Q: The target is a DUF3489 domain-containing protein from Sphingomonas, possibly just one domain of it: MAKQTKKLSKSATVKKMLSRGNGATLVEIMKSTGWKEHSCRAFLTGVRKTSNLLKEERPDGKTAYRIEAAPAAARAE

The starting binder is an antibody Fv: VH: QVQLVQSGAEVKKPGASVKVSCKASGYTSTDAFIHWVRQAPGQGLEWMGEIDLQNGWTNYNEKFNTRVTMTRDTSTSTVYMELSSLRSEDTAVYYCVLTIINDDQTADLYWGQGTTVTVSS VL: DIQLTQSPSFLSASVGDRVTITCSASTSIDELEWYQQKPGKAPKLLIYTVSNLISGVPSRFSGSGSGTEFTLTISSLQPEDFATYYCHQEEGYPETFGQGTKLEIK

The two are predicted to dock like this:
């Protein structure tokens, strides 16, 4: 079994942020990826098409995004 | 070491379902994903979807609508991809692809050997 | 969907040739990968994040590009390089591959 090691992709980083713990704010996603706001929003739009993406307010008043653990294959938007 | 082993070749008739297994062993982290990629004879690669091995979340390519389902059995370290309502154009080699996320912001990538699924009348 | 279009789809070349394969994305992306696939085998990652070679990939392989236009270059083609090459993105859902470039001897 051949192992190939690469730098973690920006999308995998964001998926991890969205799926673990308290999710991520748009600013956190931008900092982690170096993406501009528009690119982050486009990514989140894509996630919403294939996953149940939640939008939640943190105790500090900032909006965070989080992927719900439910299957999203048949999800209509 | 890490092993990624897929189930054997399948021959199916149109309208049937197929369930391909992918056993991923030899690593201890739950910080990993399994992707499924297929390739029809003489054609390119097509991403079908993914499952997060930490929490069971799935993301499917909408092209497959509701025909694809990915599940995991943590007790056997096995992931399953089921494709229903098979058509002749589903004839392909199906690959599982393991991505293990390391603590140093890298990922280890492993491709399974592929499973040939043939759909014919 | 982020569409990746490779050019050419088919390329005939001789050992020692310099070959260039292009990949055009339907929208700007930061990270593009290149895979090599030989008949009967699983694809093998060559390059990640546009230009970074996977360990063990010969230095005759290189990647470049930005925005929507990316290239894979083999500076001096070797017999083991005859294969099909795919570009790949995972920046948007669904993940997509280019249609492939088949590189043959001649």

Where do they meet?

A: Binder residues are marked HC or LC for heavy or light chain, unmarked residues are the target's, and each chain is numbered sequentially. CDR-H3 pairs backbone to backbone with the target's Q4, K6 and L8. Around that strand, acidic binder residues meet K6, K10, K15, K16 and R20. All structures and effects on binding here are computed predictions, not measurements.

Q: The first round makes HC Q105G and LC E31D. HC Q105 pairs with L8, while LC E31 rests against S9 and K10 and bonds to K10's backbone. How does this rank against the template, meaning the best design so far?

A: Level with it, by prediction, so the template stays. HC G105 keeps the backbone bond, which needs no side chain. LC D31 hydrogen-bonds to S9, perhaps offsetting the lost K10 contacts.

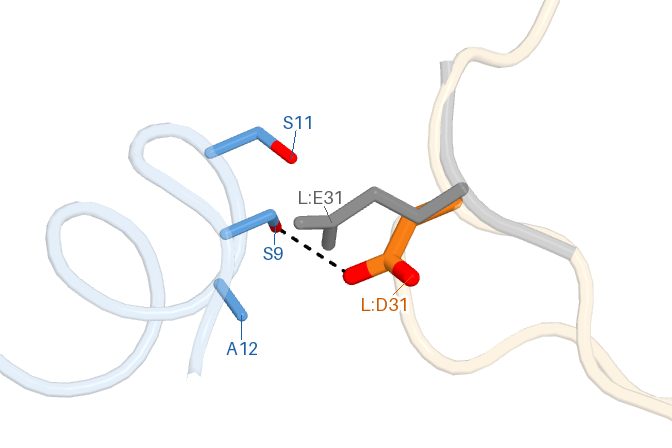
LC E31D is shown near S9, S11 and A12, with the old side chain gray, the new one orange and target residues blue. In every panel, a dashed line is a polar contact in that particular model; a bond that most other predictions lack is treated as absent in the text.

Q: HC D31 forms salt bridges with K16 and R20, and LC Y48 lies against K6 and K7. What do HC D31L and LC Y48N do to the strength of the complex?

A: They are predicted to strengthen it, and both enter the template. HC L31 packs against K16, and LC N48 touches K6 and bonds to K7's backbone. The pose shifts, giving up R20 contacts while HC F33 reaches K15, HC N59 reaches G46 and HC E62 reaches K49. That new seating may explain the gain, but neither edit can be credited alone.

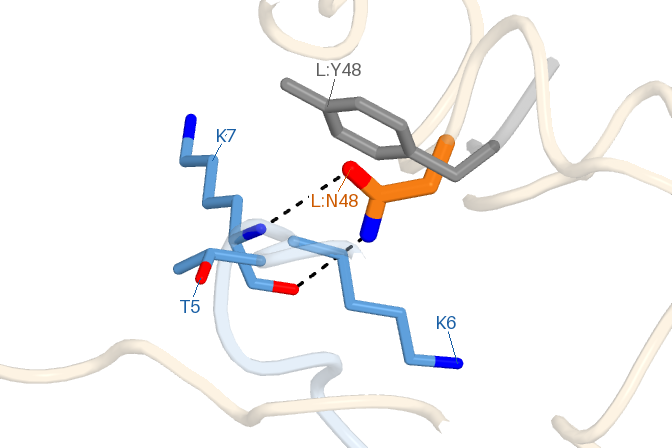
LC Y48N is shown with T5, K6 and K7.

Q: HC L109 pairs with Q4's backbone, and LC E91 touches W35. Would binding be better or worse after HC L109F and LC E91Q?

A: Worse, as modelled. HC F109 keeps the pairing and presses against Q4 and K6, and LC Q91 still touches W35. LC I54 loses Q4, so the ring may crowd its neighbour, though the lost charge could also matter.

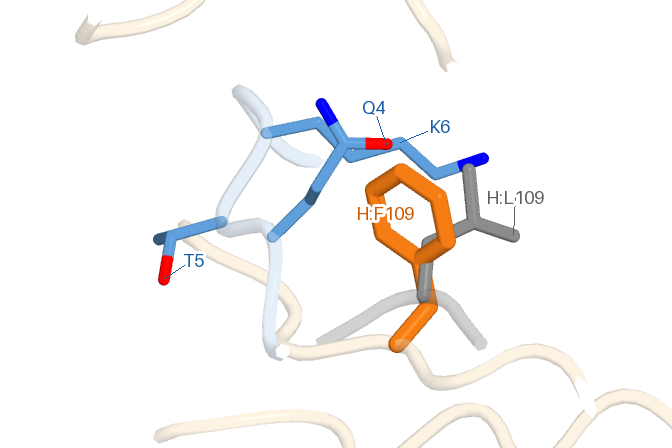
HC L109F is shown with Q4, T5 and K6.

Q: How does LC E91K alone rank, changing that same neighbour of W35?

A: Below the template, in the prediction. The lysine still touches W35 and HC Y60 gains R75, but contacts with G46, K49 and K10 drop away. A positive charge probably suits this lysine-rich surface poorly.

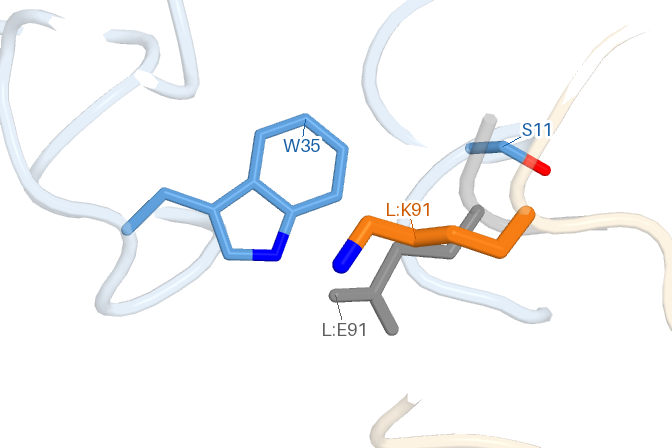
LC E91K is shown with S11 and W35.

Q: LC N48 contacts K6 and K7's backbone, and LC Y93 sits against F43 and G46. What do LC N48D and LC Y93F do to the complex?

A: They are expected to weaken it. LC D48 keeps its backbone bond, but LC F93 has no stable contact, and bonds to G46, K49 and S11 disappear elsewhere. The missing tyrosine hydroxyl is a plausible cause, though it isn't isolated.

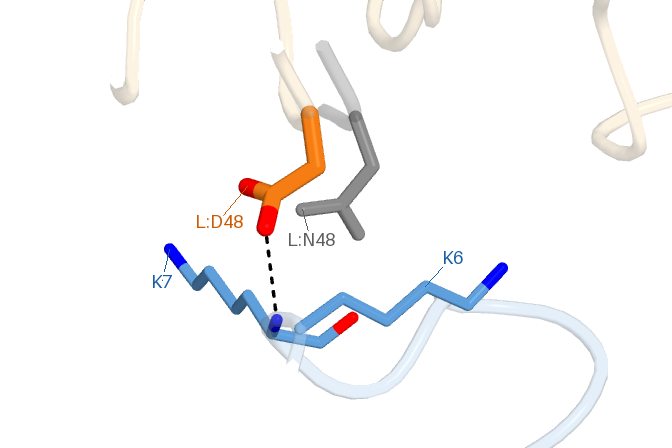
LC N48D is shown with K6 and K7.

Q: HC Q105 meets L8 through its backbone. Is binding better or worse with HC Q105Y?

A: Worse, the prediction says. The tyrosine keeps that bond and even adds packing against L8, so the contacts don't explain the decline.

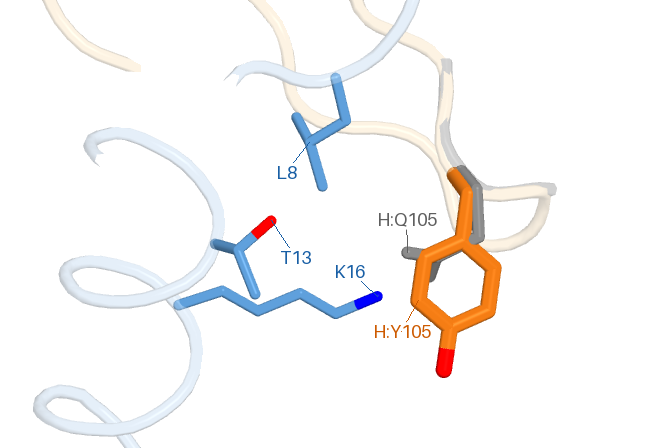
HC Q105Y is shown with L8, T13 and K16.

Q: HC T30 only grazes R20. LC E90 has a salt bridge to K6 and hydrogen bonds to S9 and S11. Where does HC T30D with LC E90N rank?

A: Its computed rank is below the template. HC D30 makes no lasting contact, and LC N90 retains only its backbone bond to S11. Links to G46 and K49 also go. These combined losses may be responsible, with each edit's share unknown.

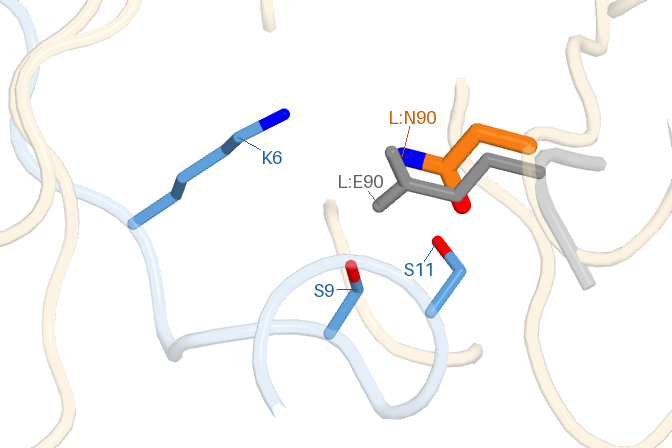
LC E90N is shown with K6, S9 and S11.

Q: HC F33 leans on K15, and LC Y93 on F43 and G46. How do HC F33W and LC Y93F affect the complex's strength?

A: They weaken it, as modelled. HC W33 still meets K15, while LC F93 again disengages. Two declines sharing LC Y93F suggest that the hydroxyl helps seat this ring, although both rounds include another edit.

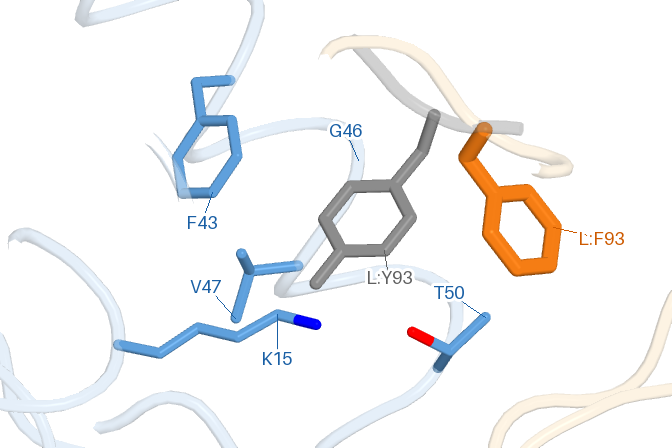
LC Y93F is shown with K15, F43, G46, V47 and T50.

Q: HC N102 just brushes K16, and LC E95 in CDR-L3 has no regular partner. Would HC N102L with LC E95Y bind better or worse?

A: Better, by prediction, and both join the template. HC L102 has no stable contact, while LC Y95 hydrogen-bonds to K15. HC D104 gains a salt bridge to K16 and HC W57 a bond to E68's backbone, although HC D108 loses its bridge to K3 and LC E90 its bonds to K6 and S9. Closer engagement of the helix carrying K15 and K16 may outweigh those losses.

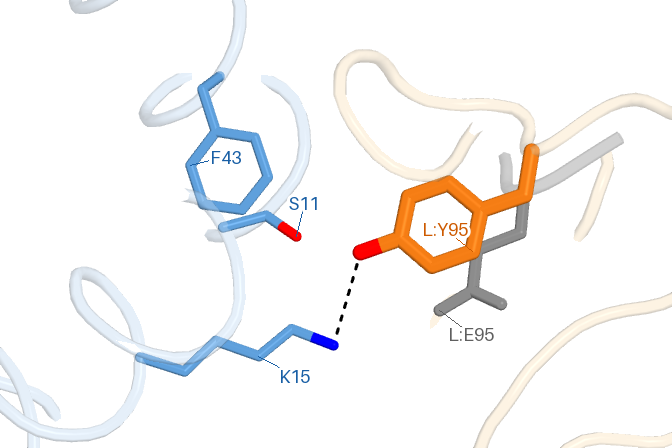
LC E95Y is shown with S11, K15 and F43.

Q: HC D52 in CDR-H2, originally paired with R20, now has no steady partner. How does HC D52L rank?

A: Above the template in the prediction, so it is carried forward. The leucine packs against I67, and HC N55 bonds to that residue's backbone. HC W57 trades contacts at N52 and E68 for ones at K15 and S51, and HC T58 loses T50. Replacing an unpaired charge with a nonpolar side chain probably lets the loop settle against I67.

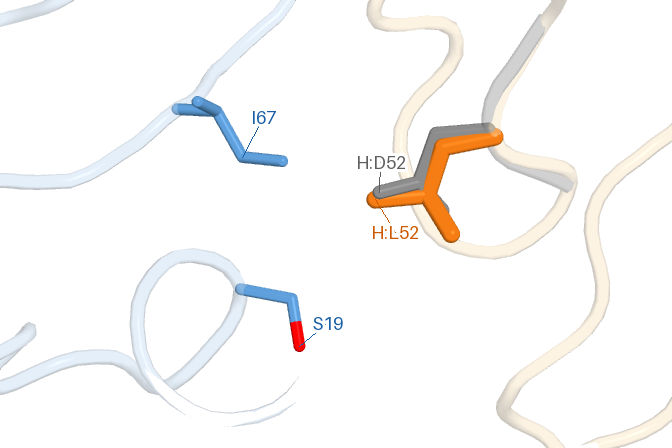
HC D52L is shown with S19 and I67.

Q: HC Y110 covers M1, A2 and K3, and LC N48 contacts K6 and K7. What do HC Y110K and LC N48A do to the complex?

A: Nothing notable is predicted. HC K110 touches M1 and K3 and bonds to M1's backbone, while LC A48 hardly reaches K6. A salt bridge gained from HC D108 to K3 may help balance one lost from LC E90 to K6.

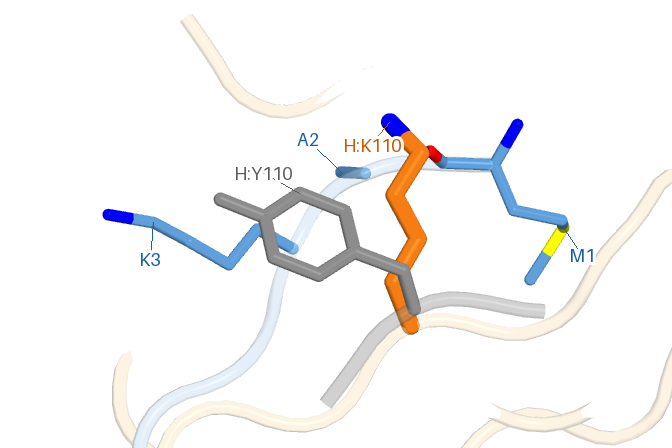
HC Y110K is shown with M1, A2 and K3.

Q: HC Q105 pairs with L8, and LC N52 touches K7. Is binding better or worse after HC Q105Y and LC N52Y?

A: Neither; it is expected to be similar. Both tyrosines preserve the old contacts. The earlier cost of HC Q105Y doesn't show, which could reflect either the newer template or the accompanying edit.

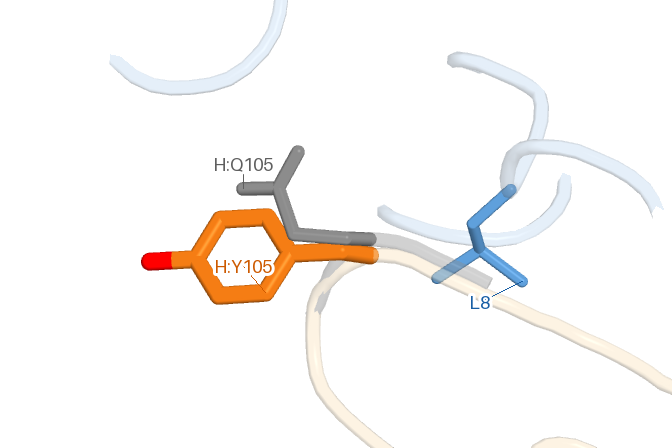
HC Q105Y is shown with L8.

Q: LC D30 has a salt bridge to K10 and a hydrogen bond to W35, and LC T49 skims K7 and S9. Where does LC D30F with LC T49G rank?

A: Level with the template, as computed. LC F30 lies against W35, and LC G49 makes no consistent contact. Aromatic packing may substitute for the polar bonds.

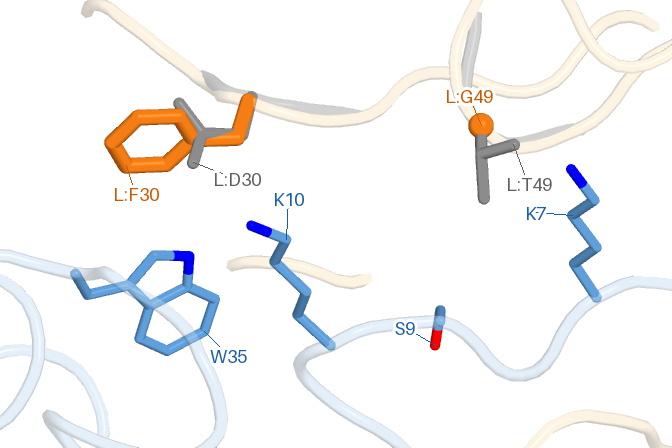
LC D30F and LC T49G are shown with K7, S9, K10 and W35.

Q: LC D30 holds K10 and W35, and LC E91 also touches W35. What do LC D30T and LC E91Q do to the complex's strength?

A: Little, by prediction. LC T30 only grazes W35, and LC Q91 only grazes S11 and F43. Neither negative charge seems essential in this template.

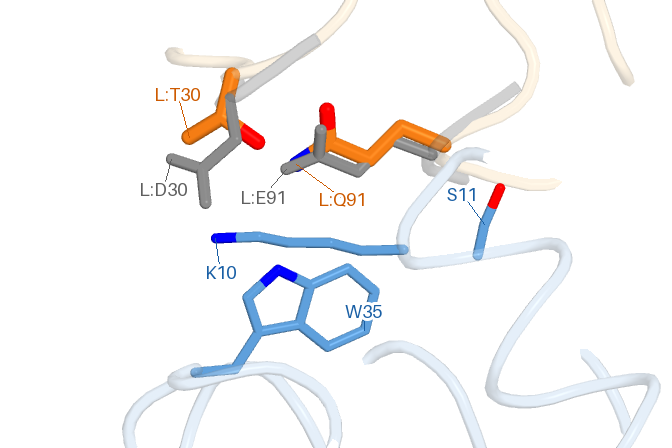
LC E91Q and LC D30T are shown with K10, S11 and W35.

Q: HC L31 rests on K16, and HC Y110 on M1 through K3. Would HC L31V with HC Y110S bind better or worse?

A: Neither, as modelled. HC V31 keeps K16, while HC S110 scarcely reaches K3. HC L109 loses its packing with Q4, but HC I101 gains A12 and HC D108 bridges to K3, which may make up for the missing ring.

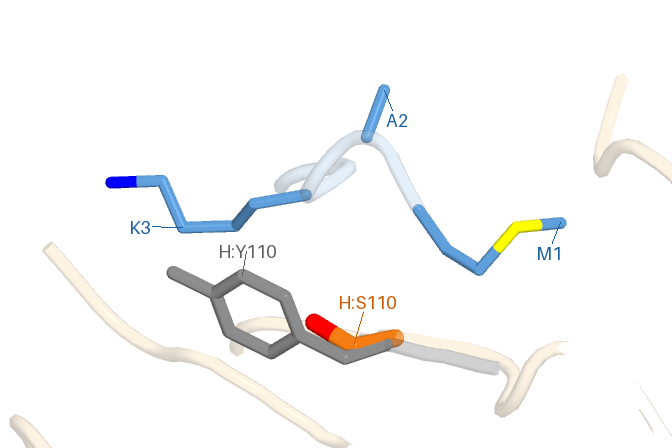
HC Y110S is shown with M1, A2 and K3.

Q: HC E50 in CDR-H2 forms a salt bridge with K15. How does HC E50P rank?

A: Far below the template, in the prediction. The proline has no stable contact and the pose shifts, separating HC F33 from K15, and HC L52 and HC N55 from I67. Proline removes both the charge and a backbone hydrogen-bond donor, so the lost bridge and a distorted strand could both contribute.

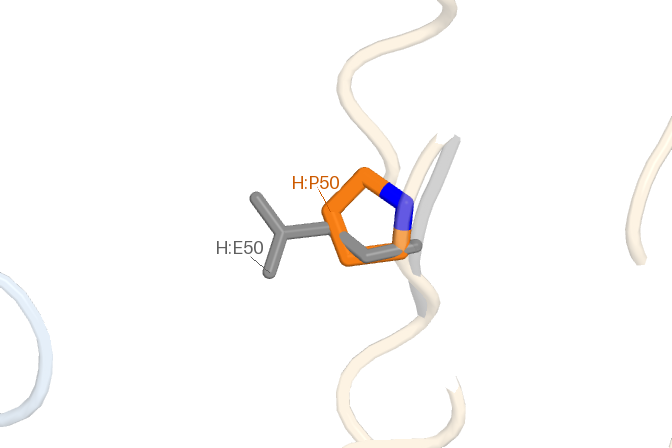
HC E50P is shown with no target residue close enough to be drawn.

Q: LC Y93 and LC Y95 both hydrogen-bond to K15, and LC Y93 also packs against F43 and V47. What do LC Y93K and LC Y95W do to the complex?

A: They are predicted to weaken it greatly. LC K93 puts a positive charge beside K15, LC W95 finds no steady partner, and CDR-H2 loses contacts with I67 and N52. Repulsion on top of two lost hydrogen bonds is the likely reason.

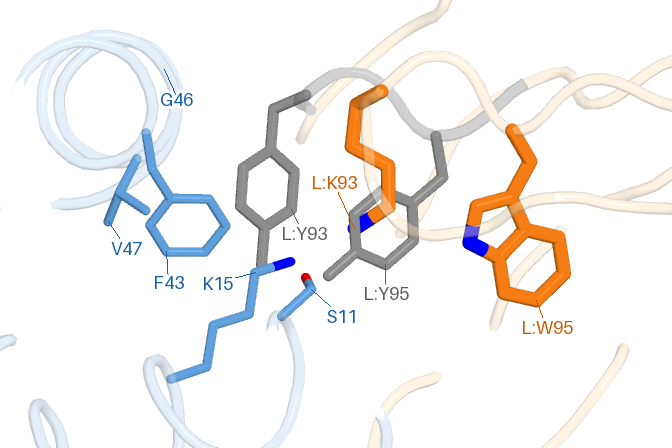
LC Y93K and LC Y95W are shown with S11, K15, F43, G46 and V47.

Q: HC L109 pairs with Q4 and packs against it, and LC Y95 bonds to K15. Is binding better or worse after HC L109S and LC Y95W?

A: Neither; predicted binding is similar. HC S109 keeps the backbone bond and touches K6, LC W95 just brushes K15, and LC E90 regains S9. Since LC Y95W is tolerated here, LC Y93K looks like the main problem in the previous round.

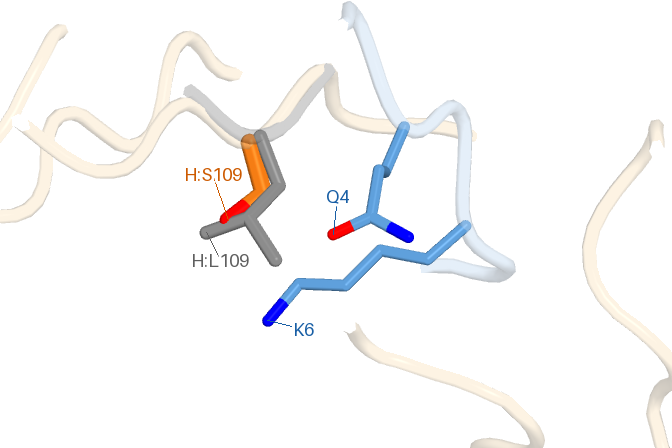
HC L109S is shown with Q4 and K6.

Q: Which design comes out best overall?

A: The template from round ten, carrying HC D31L, HC D52L, HC N102L, LC Y48N and LC E95Y. It is predicted to bind far better than the start, with a confidently modelled interface. Its sequence is: VH: QVQLVQSGAEVKKPGASVKVSCKASGYTSTLAFIHWVRQAPGQGLEWMGEILLQNGWTNYNEKFNTRVTMTRDTSTSTVYMELSSLRSEDTAVYYCVLTIILDDQTADLYWGQGTTVTVSS VL: DIQLTQSPSFLSASVGDRVTITCSASTSIDELEWYQQKPGKAPKLLINTVSNLISGVPSRFSGSGSGTEFTLTISSLQPEDFATYYCHQEEGYPYTFGQGTKLEIK

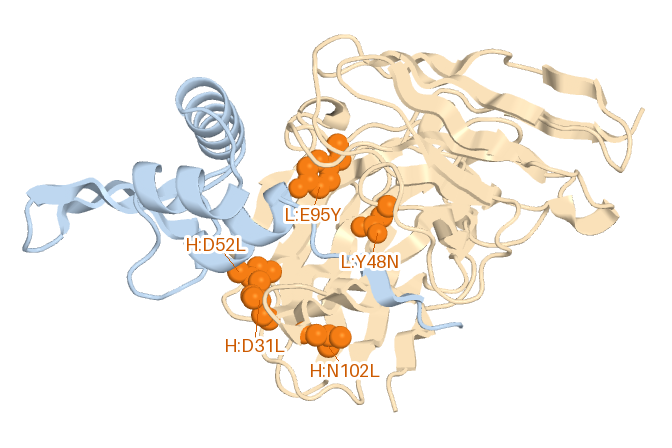
The whole final complex is shown with the target pale blue, the binder pale orange and side chains that differ from the start as orange spheres.

Q: What does this target want from a binder?

A: The predictions favor surrounding K15 with an acid at HC 50, an aromatic ring at HC 33 and tyrosines at LC 93 and LC 95, the latter apparently more replaceable. They favor leucine at HC 52 against I67, the one gain traced to a single edit. A nonpolar side chain at HC 31 beside K16 and a small one at LC 48 are favored as a pair.

CDR-H3 holds Q4, K6 and L8 through the backbones of HC 109, HC 107 and HC 105. Small side chains appear tolerated at HC 105 and HC 109, and aromatic ones bring no predicted gain. HC 110 and LC 30 accept varied chemistry.

The predictions argue against proline at HC 50, lysine at LC 91 or LC 93 and, less certainly, removing the LC Y93 hydroxyl or the LC E90 charge. Although the site is rich in lysine, they favor well-placed acids over simply having more of them.